# Reshaping a nanobody against a DUF2267 protein

The target is a DUF2267 domain-containing protein from a Myxococcales bacterium. Its binding site lies on helices that mix hydrophobic side chains, small residues and lysines.

Target sequence: MPSLADALKDPQKKPAIVDDCLALIESEVKSKNFIIKAGYKTVSGFKPGFVRNVVSDLLPEFAKALEPLHEEAQSGGKDVVAHFSANAGRAADAMLSITDQKAERSTNGVVKKAYSTLRGTAKSNVEAAIPALARLVVKYSS

Starting nanobody (VHH): DVQLVESGGGLVQPGGSLRLSCAASESIIRFNTMAWYRQGPGEQRELVAVIFIDRSTYYADSVKGRFTISRDNAKNMVYLLMSNLRPEDTAVYYCNRLFGGPWGQGTQVTVSS

Predicted structure:
Amino acid sequence: MPSLADALKDPQKKPAIVDDCLALIESEVKSKNFIIKAGYKTVSGFKPGFVRNVVSDLLPEFAKALEPLHEEAQSGGKDVVAHFSANAGRAADAMLSITDQKAERSTNGVVKKAYSTLRGTAKSNVEAAIPALARLVVKYSS
Amino acid sequence: DVQLVESGGGLVQPGGSLRLSCAASESIIRFNTMAWYRQGPGEQRELVAVIFIDRSTYYADSVKGRFTISRDNAKNMVYLLMSNLRPEDTAVYYCNRLFGGPWGQGTQVTVSS
């Protein structure tokens, strides 16, 4: 069965997946406090397409990190969105483990400072987005 | 590193106004964001206002409608116009880039009757 990770290897599918992820991010940011909104605008302004490139580069690693949760739902005959939502903490931790490592290795001081500033609330914000993310997993893994 | 010098603080009565200034050692047109933070007695430093190169602004709910951030790129200045000041606005005020450092000395604002 095709996975999200498999779909991301297809150069004709990947741009649509990235577009959907960008739309998800922008929708989530609209409901967040002014610090997150200002932070998102700051990062988006580094150069044209910066956020898109970051998403495009991270998605394969995120998809791989979320595979255990997806496989649990499939093998257990569970609704994927419900399973991800019930395990939003695990999903968020898996994703943040990846971004934590990327930020630690980054040589860009602004990126490191922005990440450390936002990290304290990152888990709860990622958890809130997990149901929407799970719908993307279902959309592109069938 | 850019050096930032805050000034314009002082003692004011509730309802009063102050205009804080932030002088930069380098051209601020290079920075997409400039921001004001404040740190009250025994509190952590908190973001108050942000202004972008395109002049769009963001404010903490506690100061929205009372404070105005602005930037003068030609003079390398950032300002915070504070009006209708309240005792809870008492703090040391700092300017910086959003996600920047290091911090300057700040400027003390005290709102007391």

Numbering runs sequentially along each chain, with no antibody scheme. However plausible they look, all structures and binding effects here are computed, not measured.

Initially, the binder's framework residues Leu47 and Ala60 rest against target Phe34, and CDR2 covers target Lys37, Ala38, Lys41 and Thr42. CDR1 also meets Thr42, while CDR3 reaches across to target Lys113, Ala114 and Thr117.

## N32F/F52L

Does this mutant improve binding?

Result: No, a large regression is predicted. Binder Phe52, in CDR2, originally lies against target Ala38, Lys41 and Thr42, while Asn32, in CDR1, skims the site. The mutant has no reliable pose, so neither replacement can be singled out.

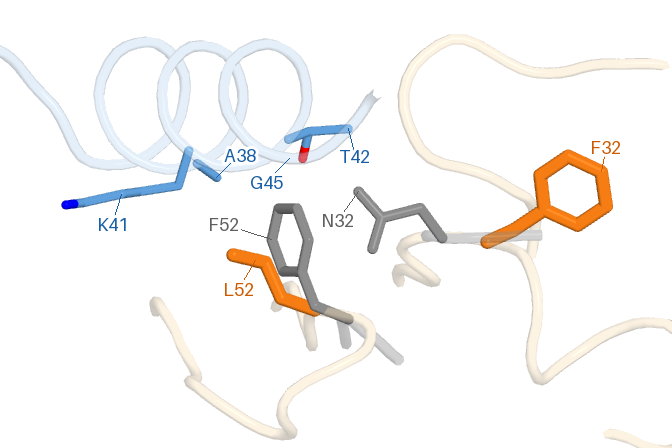
N32F/F52L near target Ala38, Lys41, Thr42 and Gly45, with old side chains gray, new ones orange and target residues blue. Only one of the repeated predictions is pictured each time, with dashes for its possible hydrogen bonds; the text counts only contacts that most of the models share.

## F52V/Y58I

What's the verdict on F52V/Y58I?

Result: Unfavourable, with much weaker predicted binding. Both CDR2 rings originally cover target Ala38 and Lys41. Smaller branched side chains may fit that surface poorly, though no dependable pose shows it.

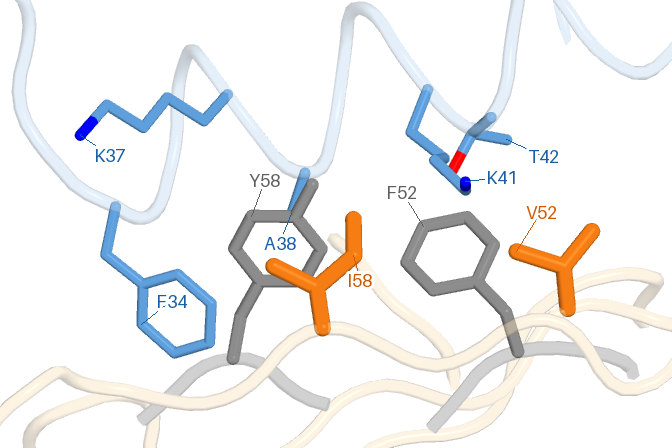
F52V/Y58I beside target Phe34, Lys37, Ala38, Lys41 and Thr42.

## F52Y/S56Y/G101A

Does this combination bind better?

Result: No, it is predicted to bind far worse. Binder Ser56 and Gly101 originally just graze target Lys41 and Lys113, respectively. All three replacements add bulk, so crowding is possible, but the new contacts are uncertain.

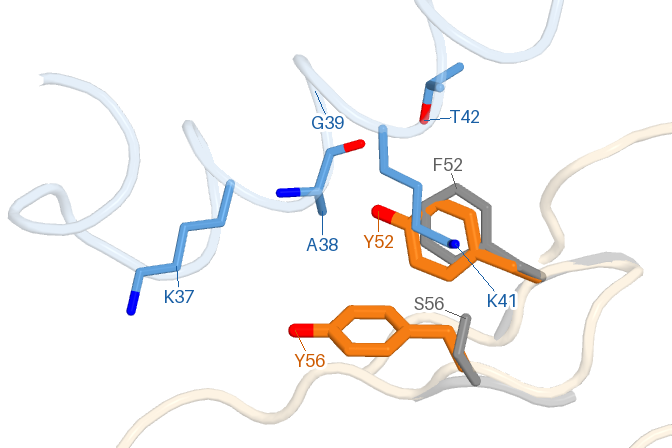
F52Y/S56Y overlaid on the earlier pose, near target Ala38, Lys41 and Thr42.

## Y58L/F99Y

How would affinity with Y58L/F99Y compare with the running best?

Result: Predicted affinity is higher, and both replacements carry forward. Binder Leu58 keeps target Lys37 and Ala38 but trades Lys41 for Phe34, a natural hydrophobic partner. In CDR3, Tyr99 retains target Gly39, Lys113, Ala114 and Thr117 while releasing Thr42.

Elsewhere, binder Val50 gains target Phe34 and Ala38, and binder Thr33 forms a hydrogen bond to target Thr42 as Phe52 leaves it. Better coverage of Phe34 may contribute, but neither replacement is tested alone.

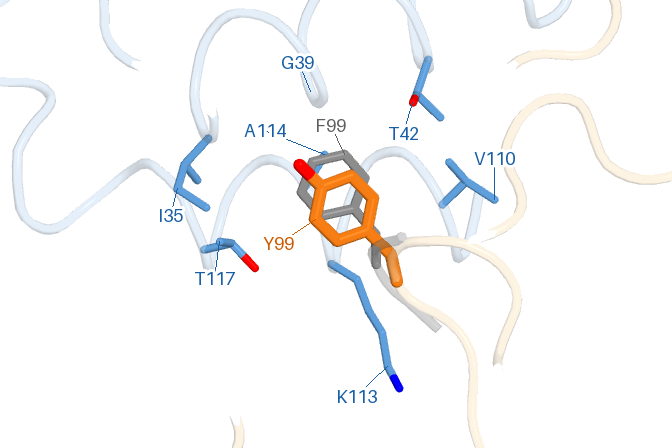
F99Y among target Gly39, Thr42, Lys113, Ala114 and Thr117.

## F52S/D54V

Is F52S/D54V an improvement?

Result: No, it is a large computed regression. In the running best, binder Phe52 leans on target Lys41 and binder Asp54 forms a salt bridge with it. No convincing pose emerges, plausibly because the lysine loses both the ring and the opposing charge.

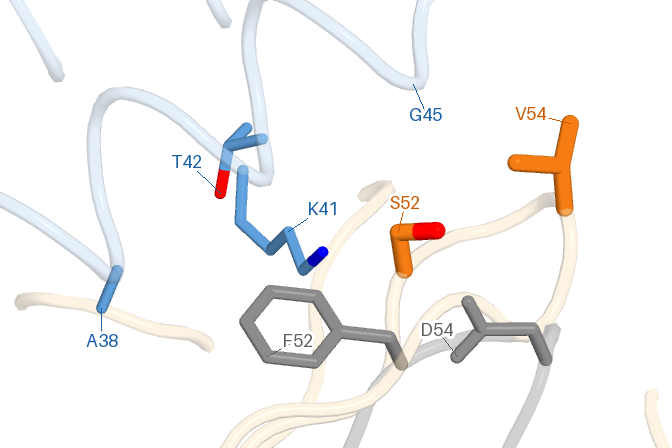
F52S/D54V near target Ala38, Lys41, Thr42 and Gly45.

## F52Y/Y59F

How does F52Y/Y59F fare?

Result: Unfavourably, with weaker modelled binding. Binder Tyr52 adds hydrogen bonds to target Thr42 and the Ala38 backbone, while position 59 stays peripheral. However, the binder loses Thr33's hydrogen bond, Asp54's salt bridge and Val50's contact with target Ala38. The new bonds seem not to repay those losses.

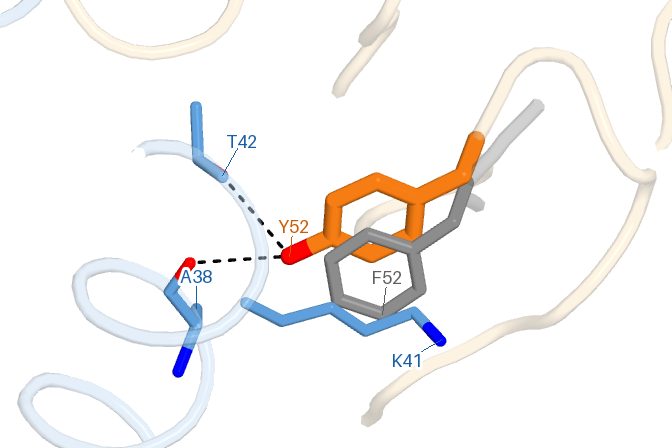
F52Y with target Ala38, Lys41 and Thr42.

## T33S/L58E

Does T33S/L58E strengthen binding?

Result: No, predicted binding falls sharply. The mutant cannot be placed reliably. Serine keeps the hydroxyl that binder Thr33 offers target Thr42, whereas glutamate brings charge to a position beside target Phe34, probably a poor match.

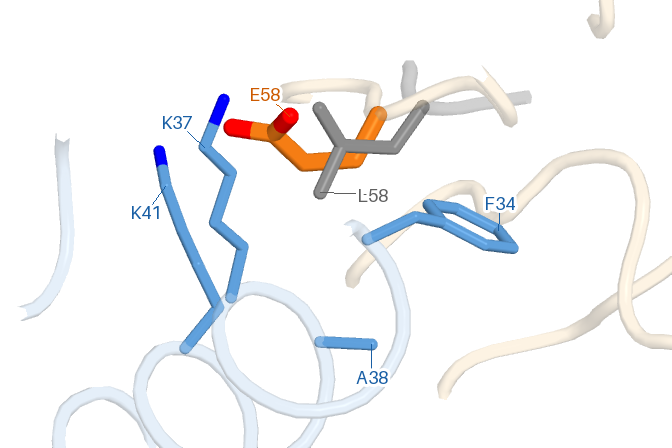
L58E beside target Phe34, Lys37, Ala38 and Lys41.

## L58W/Y99F

Imagine the running best with L58W/Y99F. How would its affinity compare?

Result: Expected affinity is much lower. Tryptophan may be too large for binder Leu58's place against target Phe34, Lys37 and Ala38, and binder position 99 loses its hydroxyl. Without a trustworthy pose, the cause stays open.

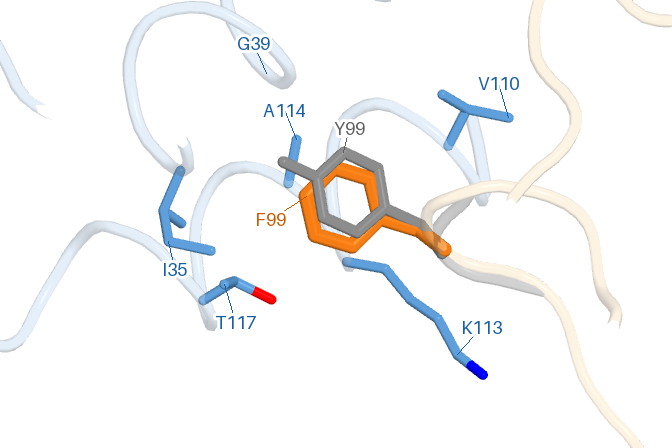
Y99F overlaid on the earlier pose, near target Gly39, Lys113, Ala114 and Thr117.

## F52Y/S56N/G100A

Do these replacements represent an improvement?

Result: No, a large regression is expected. In the running best, binder Ser56 hydrogen-bonds to target Lys41, and binder Gly100 brushes target Lys113. The replacements could disturb that bond or restrict the CDR3 backbone, but the mutant's placement is unresolved.

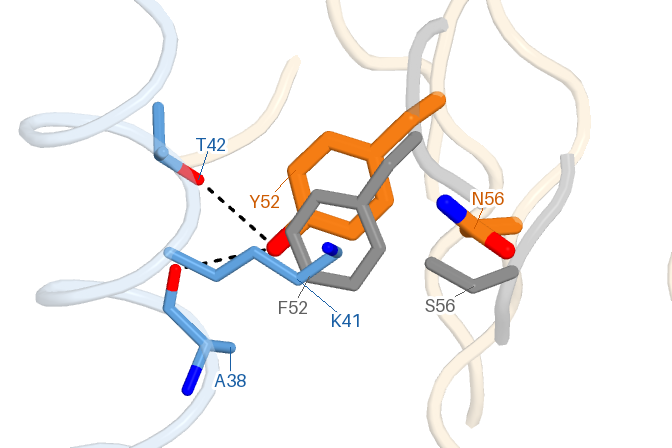
F52Y/S56N near target Ala38, Lys41 and Thr42.

## N32H/L98T/Y99W

What's the verdict on this mutant?

Result: Unfavourable, with far weaker computed binding. Alongside the peripheral CDR1 change, threonine shortens binder Leu98, which covers target Ala38 and Thr42, and tryptophan enlarges the ring facing target Gly39 and Ala114. CDR3 may no longer fit, though no firm pose confirms this.

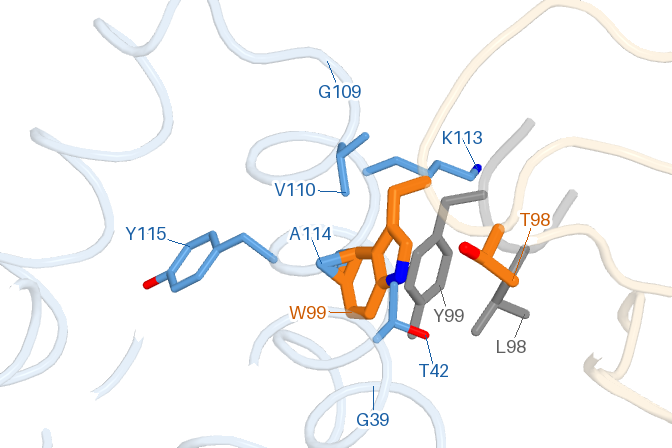
L98T/Y99W among target Gly39, Thr42, Lys113 and Ala114.

## T33A/L58E/Y59F

Does the nanobody bind better with these changes?

Result: No, it is modelled to bind far worse. Lacking a hydroxyl, binder Ala33 loses the hydrogen bond and scarcely reaches target Thr42. Binder Glu58 still meets target Phe34 and Lys37, but both it and Val50 lose target Ala38. Binder Phe59 remains marginal. The lost bond and packing probably both matter.

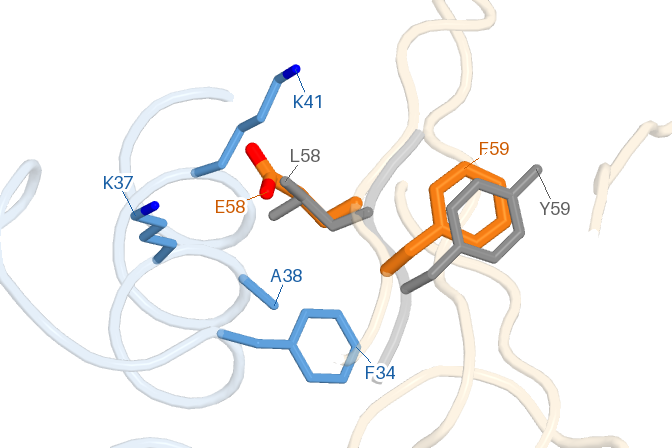
L58E/Y59F beside target Phe34, Lys37, Ala38 and Lys41.

## T33V/S56R

How would T33V/S56R alter affinity?

Result: Predicted affinity is far below the running best's. The binder gives up two hydroxyls that hydrogen-bond to target Thr42 and Lys41, and arginine puts positive charge near that lysine. Either effect could explain why no credible pose appears.

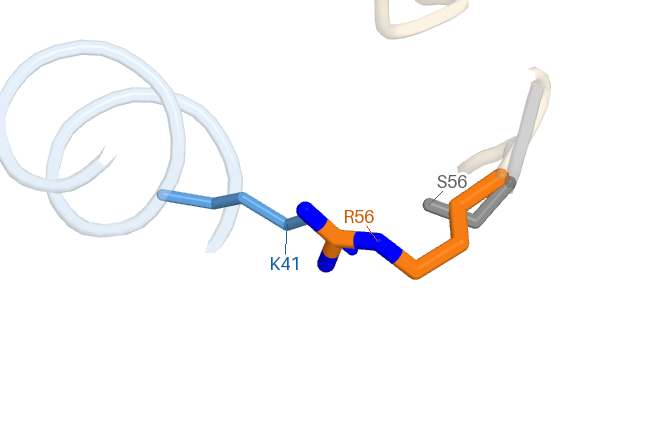
S56R overlaid on the earlier pose, beside target Lys41.

## T33S/L58E/Y99F

Is this combination an improvement?

Result: No, the prediction is a large regression. Binder position 33 keeps a hydroxyl, 99 loses one, and the new contacts are undetermined. Charge beside target Phe34 is again a suspect, although L58E always comes with other replacements.

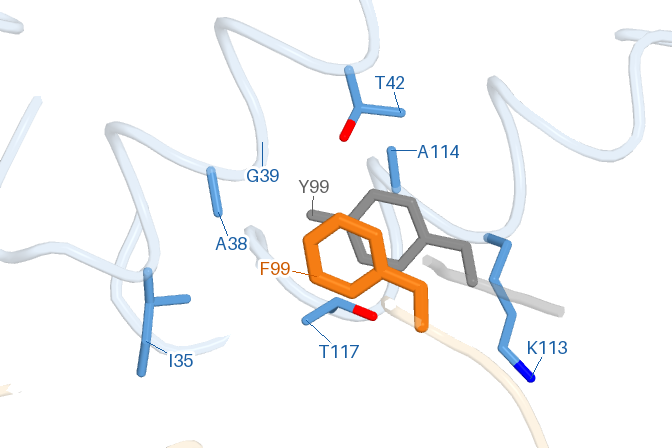
Y99F among target Ile35, Gly39, Thr42, Lys113 and Thr117.

## F52L/Y99W/G100E

How does this mutant fare?

Result: Unfavourably, with much weaker expected binding. Binder Glu100 could in principle pair with target Lys113, but no reliable pose supports that. Losing glycine's flexibility, removing the ring against target Lys41 or enlarging binder Tyr99 might each be costly.

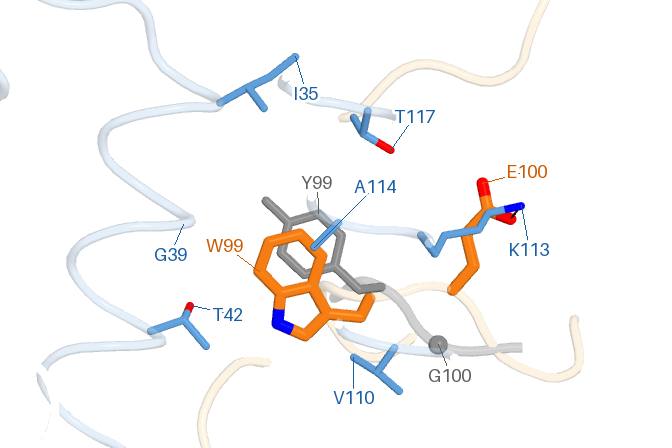
Y99W/G100E near target Gly39, Lys113, Ala114 and Thr117.

## N32P/T33S/I53R

Does N32P/T33S/I53R strengthen binding?

Result: Yes, predicted binding rises greatly, and all three replacements join the running best. Where binder Asn32 only skims the surface, Pro32 sits against target Thr42, Gly45 and Phe46. Binder Ser33 preserves the hydrogen bond to Thr42, and Arg53 just reaches target Gly45, where isoleucine has no steady contact.

The binder's Gly100 backbone also gains a hydrogen bond to target Lys113, although Val50 loses target Ala38. Proline may both add packing and stiffen CDR1, but the credit belongs to the combination.

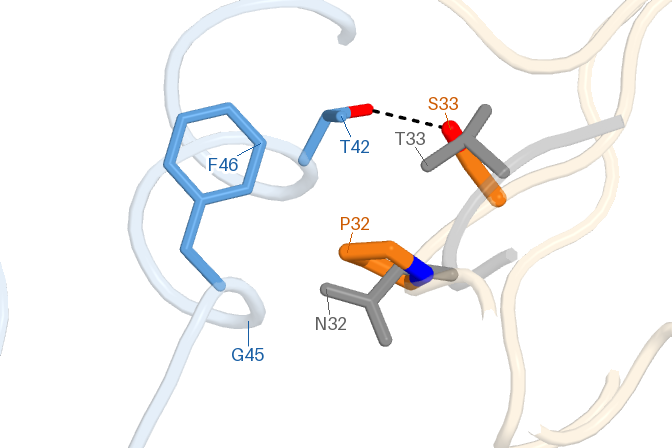
N32P/T33S beside target Thr42, Gly45 and Phe46.

## P32N/L98D/Y99F

Imagine adding P32N/L98D/Y99F to the running best. How would affinity compare?

Result: Computed affinity is much lower. Binder Asn32 keeps proline's contacts and hydrogen-bonds to the target's Thr42 backbone, so the visible losses lie in CDR3. There, Asp98 loses target Ala38, Phe99 exchanges target Lys113 and Ala114 for Ile35 and Ala38, and Gly100's hydrogen bond disappears. CDR3 appears to slip from the Lys113 helix.

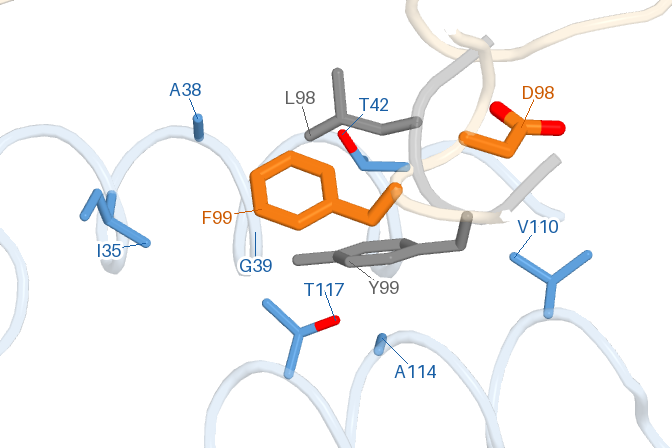
L98D/Y99F among target Ile35, Ala38, Gly39, Thr42 and Thr117.

## What does this target want from a binder?

The overall best carries N32P/T33S/I53R/Y58L/F99Y. It is predicted to bind far better than the start, with a confidently modelled interface.

Final sequence: DVQLVESGGGLVQPGGSLRLSCAASESIIRFPSMAWYRQGPGEQRELVAVIFRDRSTLYADSVKGRFTISRDNAKNMVYLLMSNLRPEDTAVYYCNRLYGGPWGQGTQVTVSS

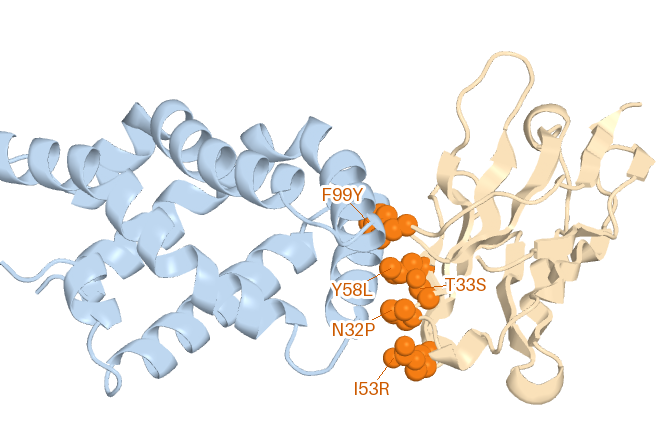
The final complex, with the target pale blue, the binder pale orange and side chains that differ from the start as orange spheres.

The predictions favor hydrophobic cover for target Phe34, supplied by binder Leu47, Val50, Leu58 and Ala60. Around target Lys41, they favor the binder's Phe52 ring, Asp54 charge and Ser56 hydroxyl. Near target Thr42 and Phe46, they favor proline at binder position 32 together with a small hydroxyl side chain at 33. In CDR3, they favor hydrophobic Leu98, aromatic Tyr99 spanning the helices, and Gly100 bonding through its backbone to target Lys113.

They disfavor binder combinations that replace Phe52, remove the hydroxyl at 33 or 56, put an acid at 58 or 98, or put tryptophan at 58 or 99. Because every mutant contains several replacements, these preferences for individual positions remain inferences.